# Fitting a helical minibinder to a gamma-glutamylcyclotransferase family protein

The target is a gamma-glutamylcyclotransferase family protein from Bacillaceae, possibly a single domain of it. Its site mixes aliphatic and aromatic side chains with charged groups and polar loops, so a binder has to cover nonpolar surface while compensating any polar groups it takes out of water. All structures and binding outcomes here are computed, not measured.

Target sequence: MFRNLLRGGDIKVRLVFCYGTLRHGESNHSVIKGAILRETTSWTKGTLYDTRNGYPALIESDEGKVYGEVYEVNEQHLERIDILEGFQEGRNHNLYDRIVRTIESKNGNYEAITYVMREPEDHFIEIEGGDWGLYRNKLS

Starting binder, 72 residues: MFSPRTLRRFRERHPDFRADDTEEVATARSEDEYFRRLRRVSARYAAEGDDEEFVRFLDALREALAEQEEEQ

The binder meets the site with helices 3 and 4. Each step alters the working design, meaning the best so far, and is compared with it. Changes carry forward only where stated.

## Step 1: R39Y/S42V

With R39Y/S42V, predicted affinity decreases sharply. On helix 3, binder R39 lies against target Y55 and L84, hydrogen-bonds to the L84 backbone and forms a salt bridge with E85, while binder S42 hydrogen-bonds to target N28. The variant cannot be placed reliably. Tyrosine may be too bulky, and valine lacks serine's hydroxyl, but their effects are not separated.

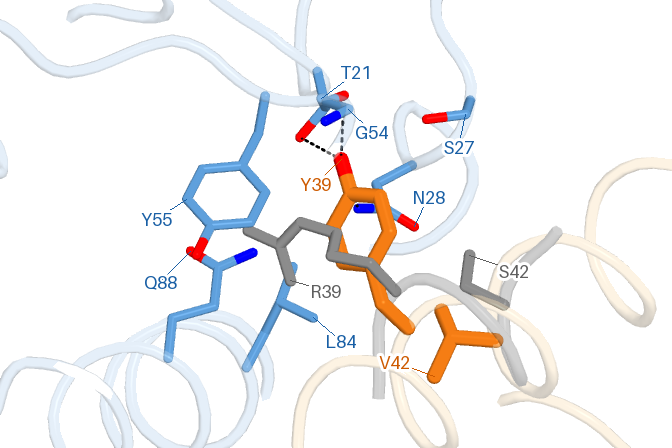
R39Y/S42V, with old side chains in gray, new ones in orange, and target residues including N28, Y55 and L84 in blue. Only one of the repeated predictions is pictured each time, with dashes for its possible hydrogen bonds; the text counts only contacts that most of the models share.

## Step 2: L58D

L58D is predicted to be severely damaging. Binder L58, on helix 4, rests against target V31, and with aspartate no convincing complex forms. The likely cause is the cost of burying a charge against a nonpolar partner.

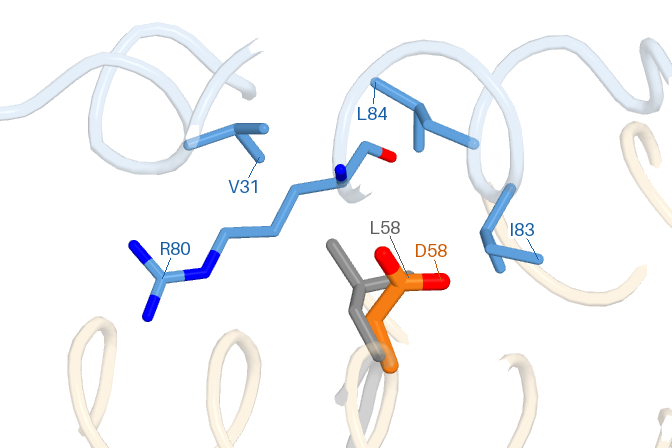
L58D overlaid on the earlier pose, with target V31, R80, I83 and L84.

## Step 3: R39Q/D59A

The R39Q/D59A variant is expected to be a much weaker binder. It removes the charges that pair binder R39 with target E85 and binder D59 with target R80. Its placement is uncertain, and either change could be responsible.

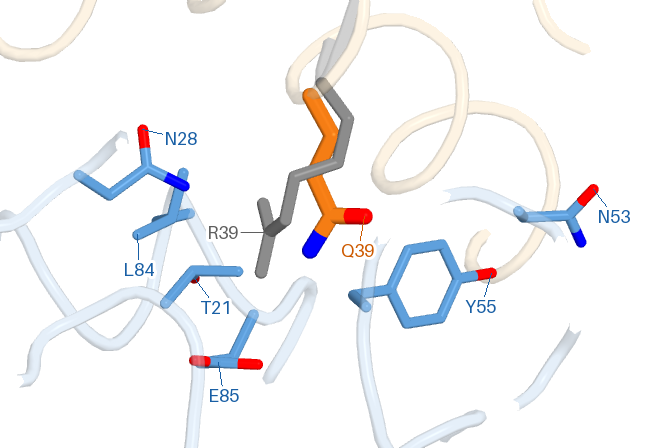
R39Q overlaid on the earlier pose, near target Y55, L84 and E85.

## Step 4: E31Q/V55M

E31Q/V55M leaves predicted affinity about the same. Binder Q31 trades a salt bridge with target R91 for contact with N94 and hydrogen bonds to the H93 and L95 backbones. Binder M55 keeps valine's contact with target R80 and reaches target S30 and V31, while binder L58 also meets R80. Gains and losses may cancel, and neither change is kept.

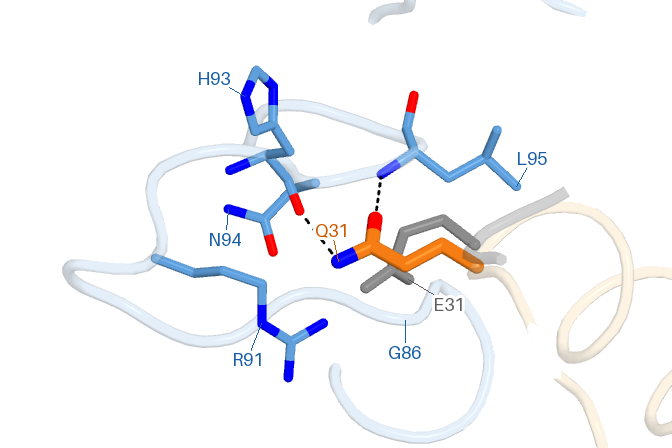
E31Q beside target R91, H93, N94 and L95.

## Step 5: E31A/L58P

The predicted effect of E31A/L58P is strongly negative. Alanine cannot pair with target R91, proline replaces the leucine that touches target V31, and no dependable binding mode emerges. Proline lacks the backbone NH that a helix needs, making it the likelier culprit, though it is not tested alone.

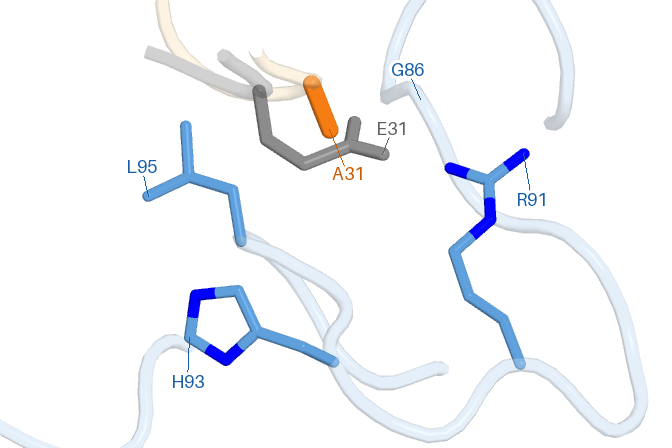
E31A overlaid on the earlier pose, with target G86, R91, H93 and L95.

## Step 6: R36M

R36M is predicted to be tolerated, with no real gain. Binder R36 leans on target N53, whereas methionine only grazes N53 and Y55. This suggests that the arginine's charge contributes little here. The working design stays as it is.

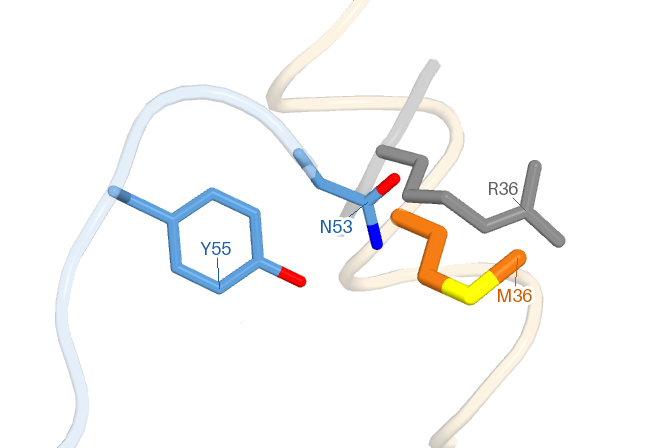
R36M with target N53 and Y55.

## Step 7: S42Q/V55K

With S42Q/V55K, the design is predicted to bind far more weakly, and its position on the target becomes unreliable. Glutamine may be too long to reproduce serine's hydrogen bond to target N28. Lysine, replacing a valine that touches target R80, could also bring positive charges together.

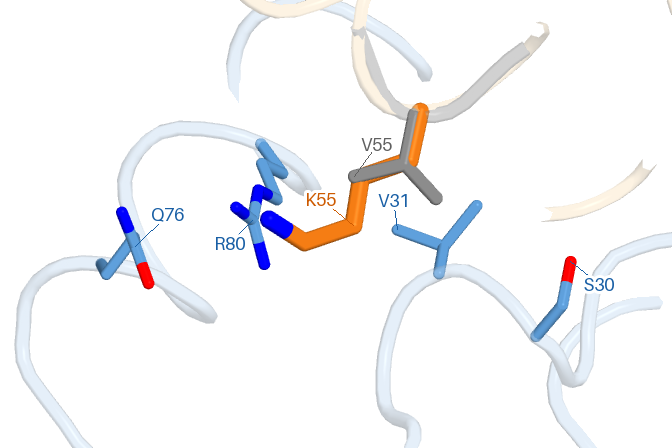
V55K overlaid on the earlier pose, near target S30, V31, Q76 and R80.

## Step 8: R39H

Predicted affinity increases with R39H. Histidine keeps the contacts with target Y55 and L84 and the hydrogen bond to the L84 backbone, but gives up the salt bridge with E85. That ion pair therefore appears dispensable. A compact polar ring may fit this spot better than a long, flexible arginine, although the contacts alone do not explain the gain. R39H enters the working design.

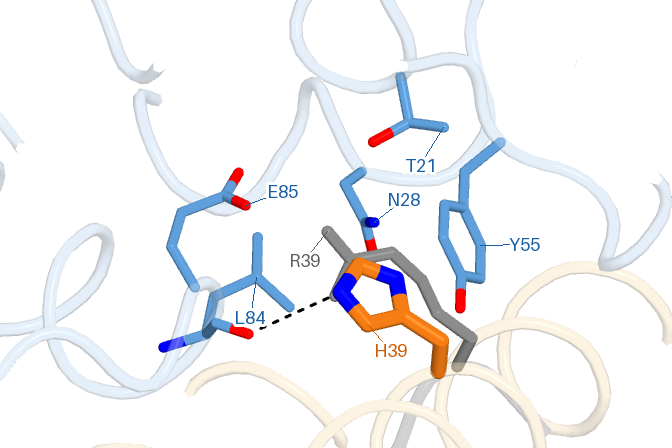
R39H among target T21, N28, Y55, L84 and E85.

## Step 9: E31L/E69L

The predicted effect of E31L/E69L is neutral. Binder L31 still touches target R91 but loses the salt bridge, the N94 contact and a hydrogen bond to the L95 backbone. Binder L69 gives up glutamate's hydrogen bond to target Q88 and finds no lasting partner. These polar contacts seem to be worth little overall, and the pair is not kept.

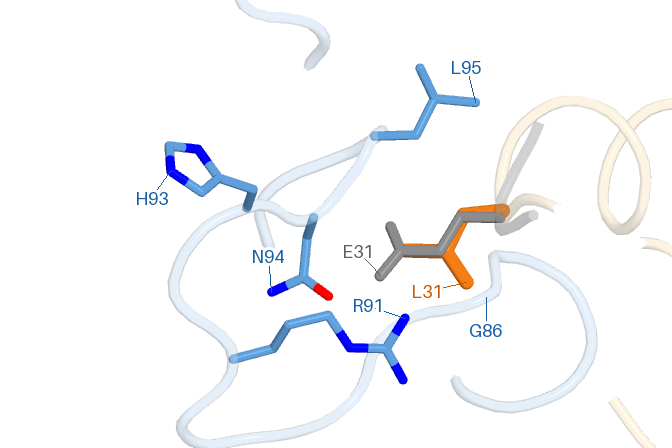
E31L near target G86, R91, N94 and L95.

## Step 10: Y34L/R62P

Y34L/R62P is expected to give a weaker binder. Binder Y34 hydrogen-bonds to the backbone of target I83 and lies against G86, while leucine holds neither. Binder P62 still touches target E79 and I83 but cannot form arginine's salt bridge with E79. Among other shifts, binder L61 leaves target I83, perhaps because proline distorts helix 4. Both changes may contribute.

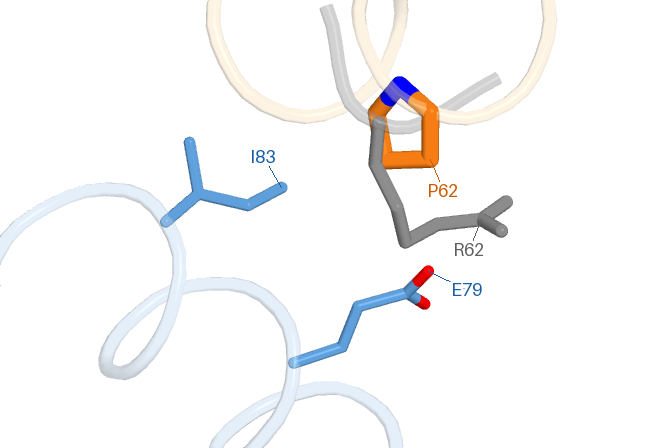
R62P with target E79 and I83.

## Step 11: F35V/A43R

The F35V/A43R variant is predicted to bind much more tightly. Binder V35 retains phenylalanine's contacts with target Y55, E85 and L95, losing Y96. Binder R43 reaches the backbone of target N53 with a hydrogen bond, where alanine has no stable contact. The smaller residue may let helix 3 settle better, and arginine may add an anchor, but the credit cannot be divided. Both changes carry forward.

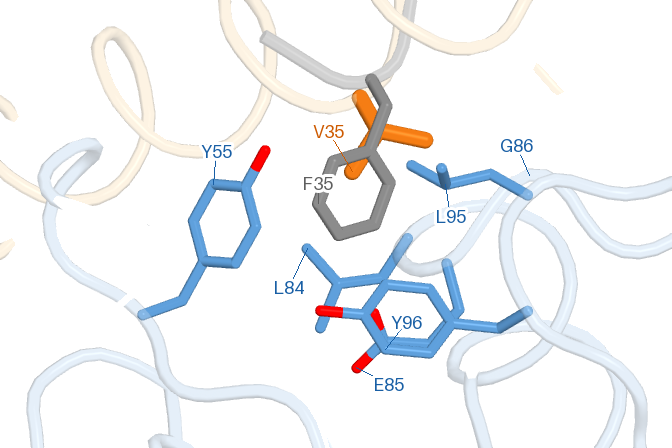
F35V among target Y55, E85, L95 and Y96.

## Step 12: D59N

Predicted affinity decreases with D59N. Binder D59 forms a salt bridge with target R80, which asparagine only brushes. Since the side chains are nearly the same size, the missing negative charge is the probable cause.

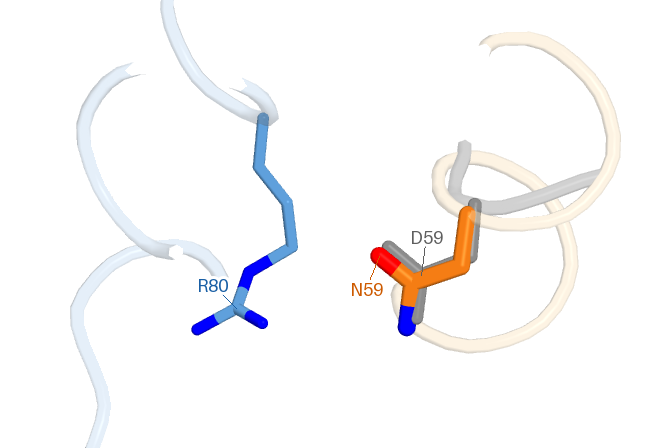
D59N beside target R80.

## Step 13: L38Q/F54S

L38Q/F54S is predicted to be highly damaging. Binder Q38 still meets target L84, but offers a polar amide in place of leucine's hydrocarbon. Binder S54 loses the phenyl ring's contacts with target V31 and L84. Binder V35 also parts from target E85, and binder E52 from target K33. Together the changes probably strip nonpolar cover from the target's aliphatic patch.

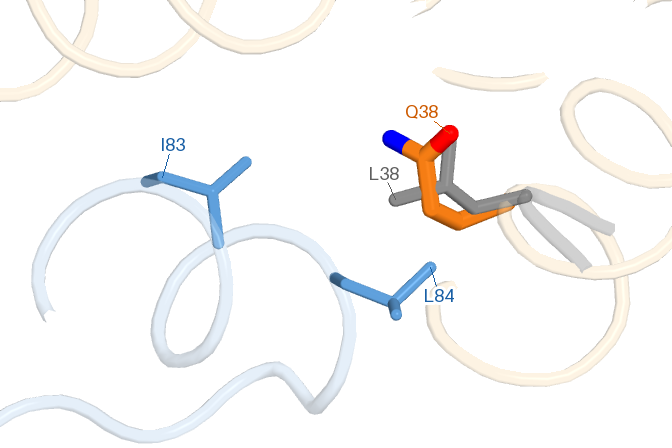
L38Q with target I83 and L84.

## Step 14: E31V/V55L

E31V/V55L is predicted to be advantageous. Binder V31 sits against target G86 and R91, giving up the salt bridge and the N94 contact. Binder L55 shifts from target S30 to target V31 while keeping R80, which binder L58 now touches too. Better nonpolar fit is plausible, but similar contacts around position 55 bring no net gain in step 4, so exact shape or the surrounding changes may matter. Both join the working design.

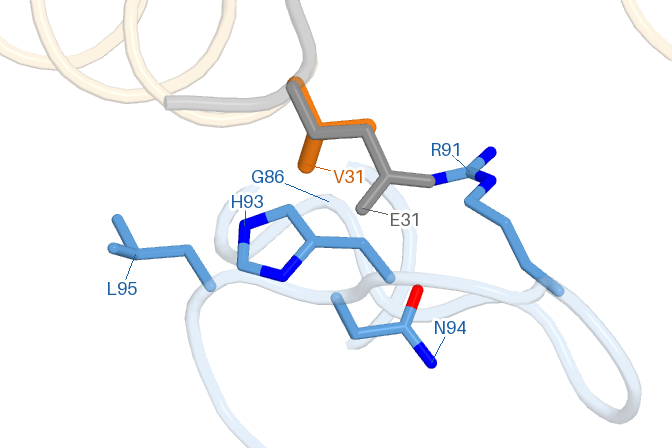
E31V near target G86, R91 and N94.

## Step 15: D59E

D59E makes little difference to predicted affinity. Glutamate does not maintain the salt bridge with target R80, and binder L55 and L58 lose contact with target V31 and R80 respectively. Read alongside D59N, this hints that a negative charge in the area matters more than a fixed ion pair. The working design keeps D59.

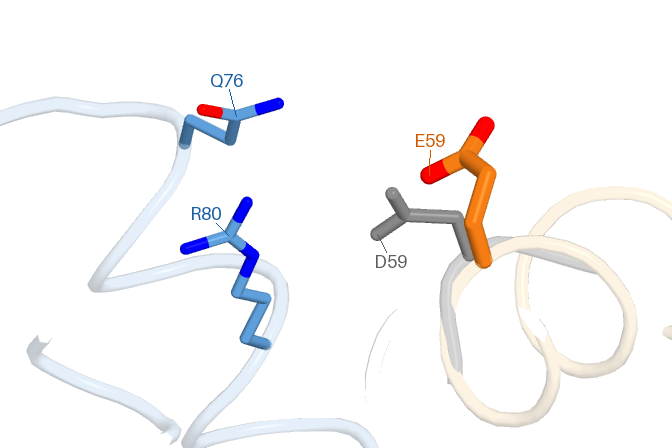
D59E with target Q76 and R80.

## Step 16: L38A/L61P

With L38A/L61P, predicted affinity decreases steeply. Binder L38 and L61 cover target L84 and I83 respectively, and without them the model finds no trustworthy arrangement. Alanine may leave a cavity, while proline may bend helix 4.

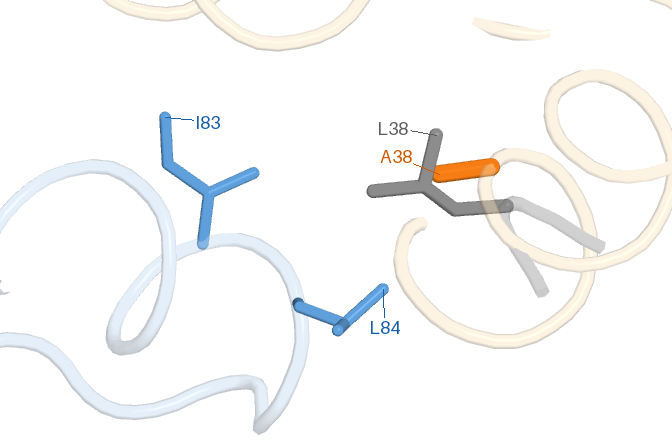
L38A beside target I83 and L84.

## Step 17: L38E/L55M

The L38E/L55M variant is expected to be a far weaker binder. Binder E38 stays against target L84, binder M55 adds target S30 to leucine's contacts with V31 and R80, and binder H39 loses a hydrogen bond that it makes to target E85 in the working design. Since methionine is tolerated in step 4, suspicion falls on the carboxylate placed against a leucine.

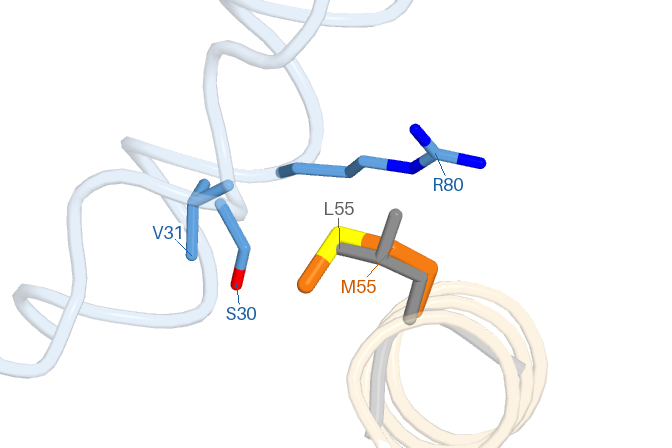
L55M with target S30, V31 and R80.

## The resulting design

The best design overall carries E31V/F35V/R39H/A43R/V55L. It is predicted to bind much more tightly than the start, with a confidently modelled interface.

Final sequence: MFSPRTLRRFRERHPDFRADDTEEVATARSVDEYVRRLHRVSRRYAAEGDDEEFLRFLDALREALAEQEEEQ

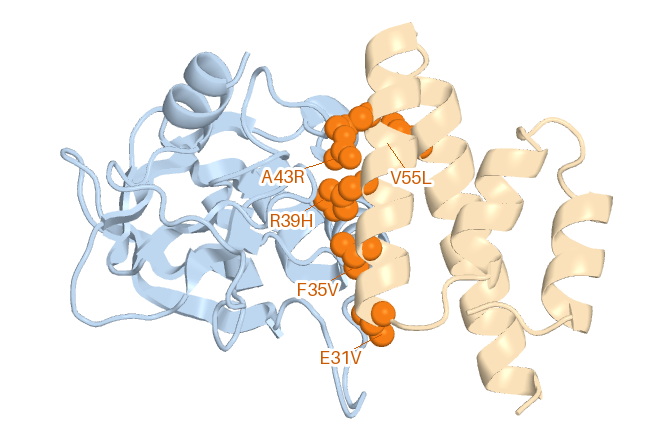
The whole final complex, with the target in pale blue, the binder in pale orange and side chains that differ from the start as orange spheres.

## What this target wants from a binder

The predictions favor a hydrophobic center, with binder L38, F54, L55, L58 and L61 covering target V31, I83, L84 and the neighboring R80. Along helix 3 they favor valines at 31 and 35, each tested only alongside another change. Histidine is preferred at 39, where it finally lies against target Y55 and L84 and hydrogen-bonds to N28 and E85.

Around that center, the favored design offers hydrogen bonds from binder Y34 and R43 to the backbones of target I83 and N53, and from binder S42 to target N28. It keeps an acidic residue at 59 near target R80, and pairs binder R62 with target E79. Binder positions 36 and 69 appear more forgiving.

The predictions argue against charged or polar residues in the hydrophobic center and against proline in helix 4. Less certainly, because these come only in pairs, they also disfavor tyrosine or glutamine at 39 and larger residues at 42.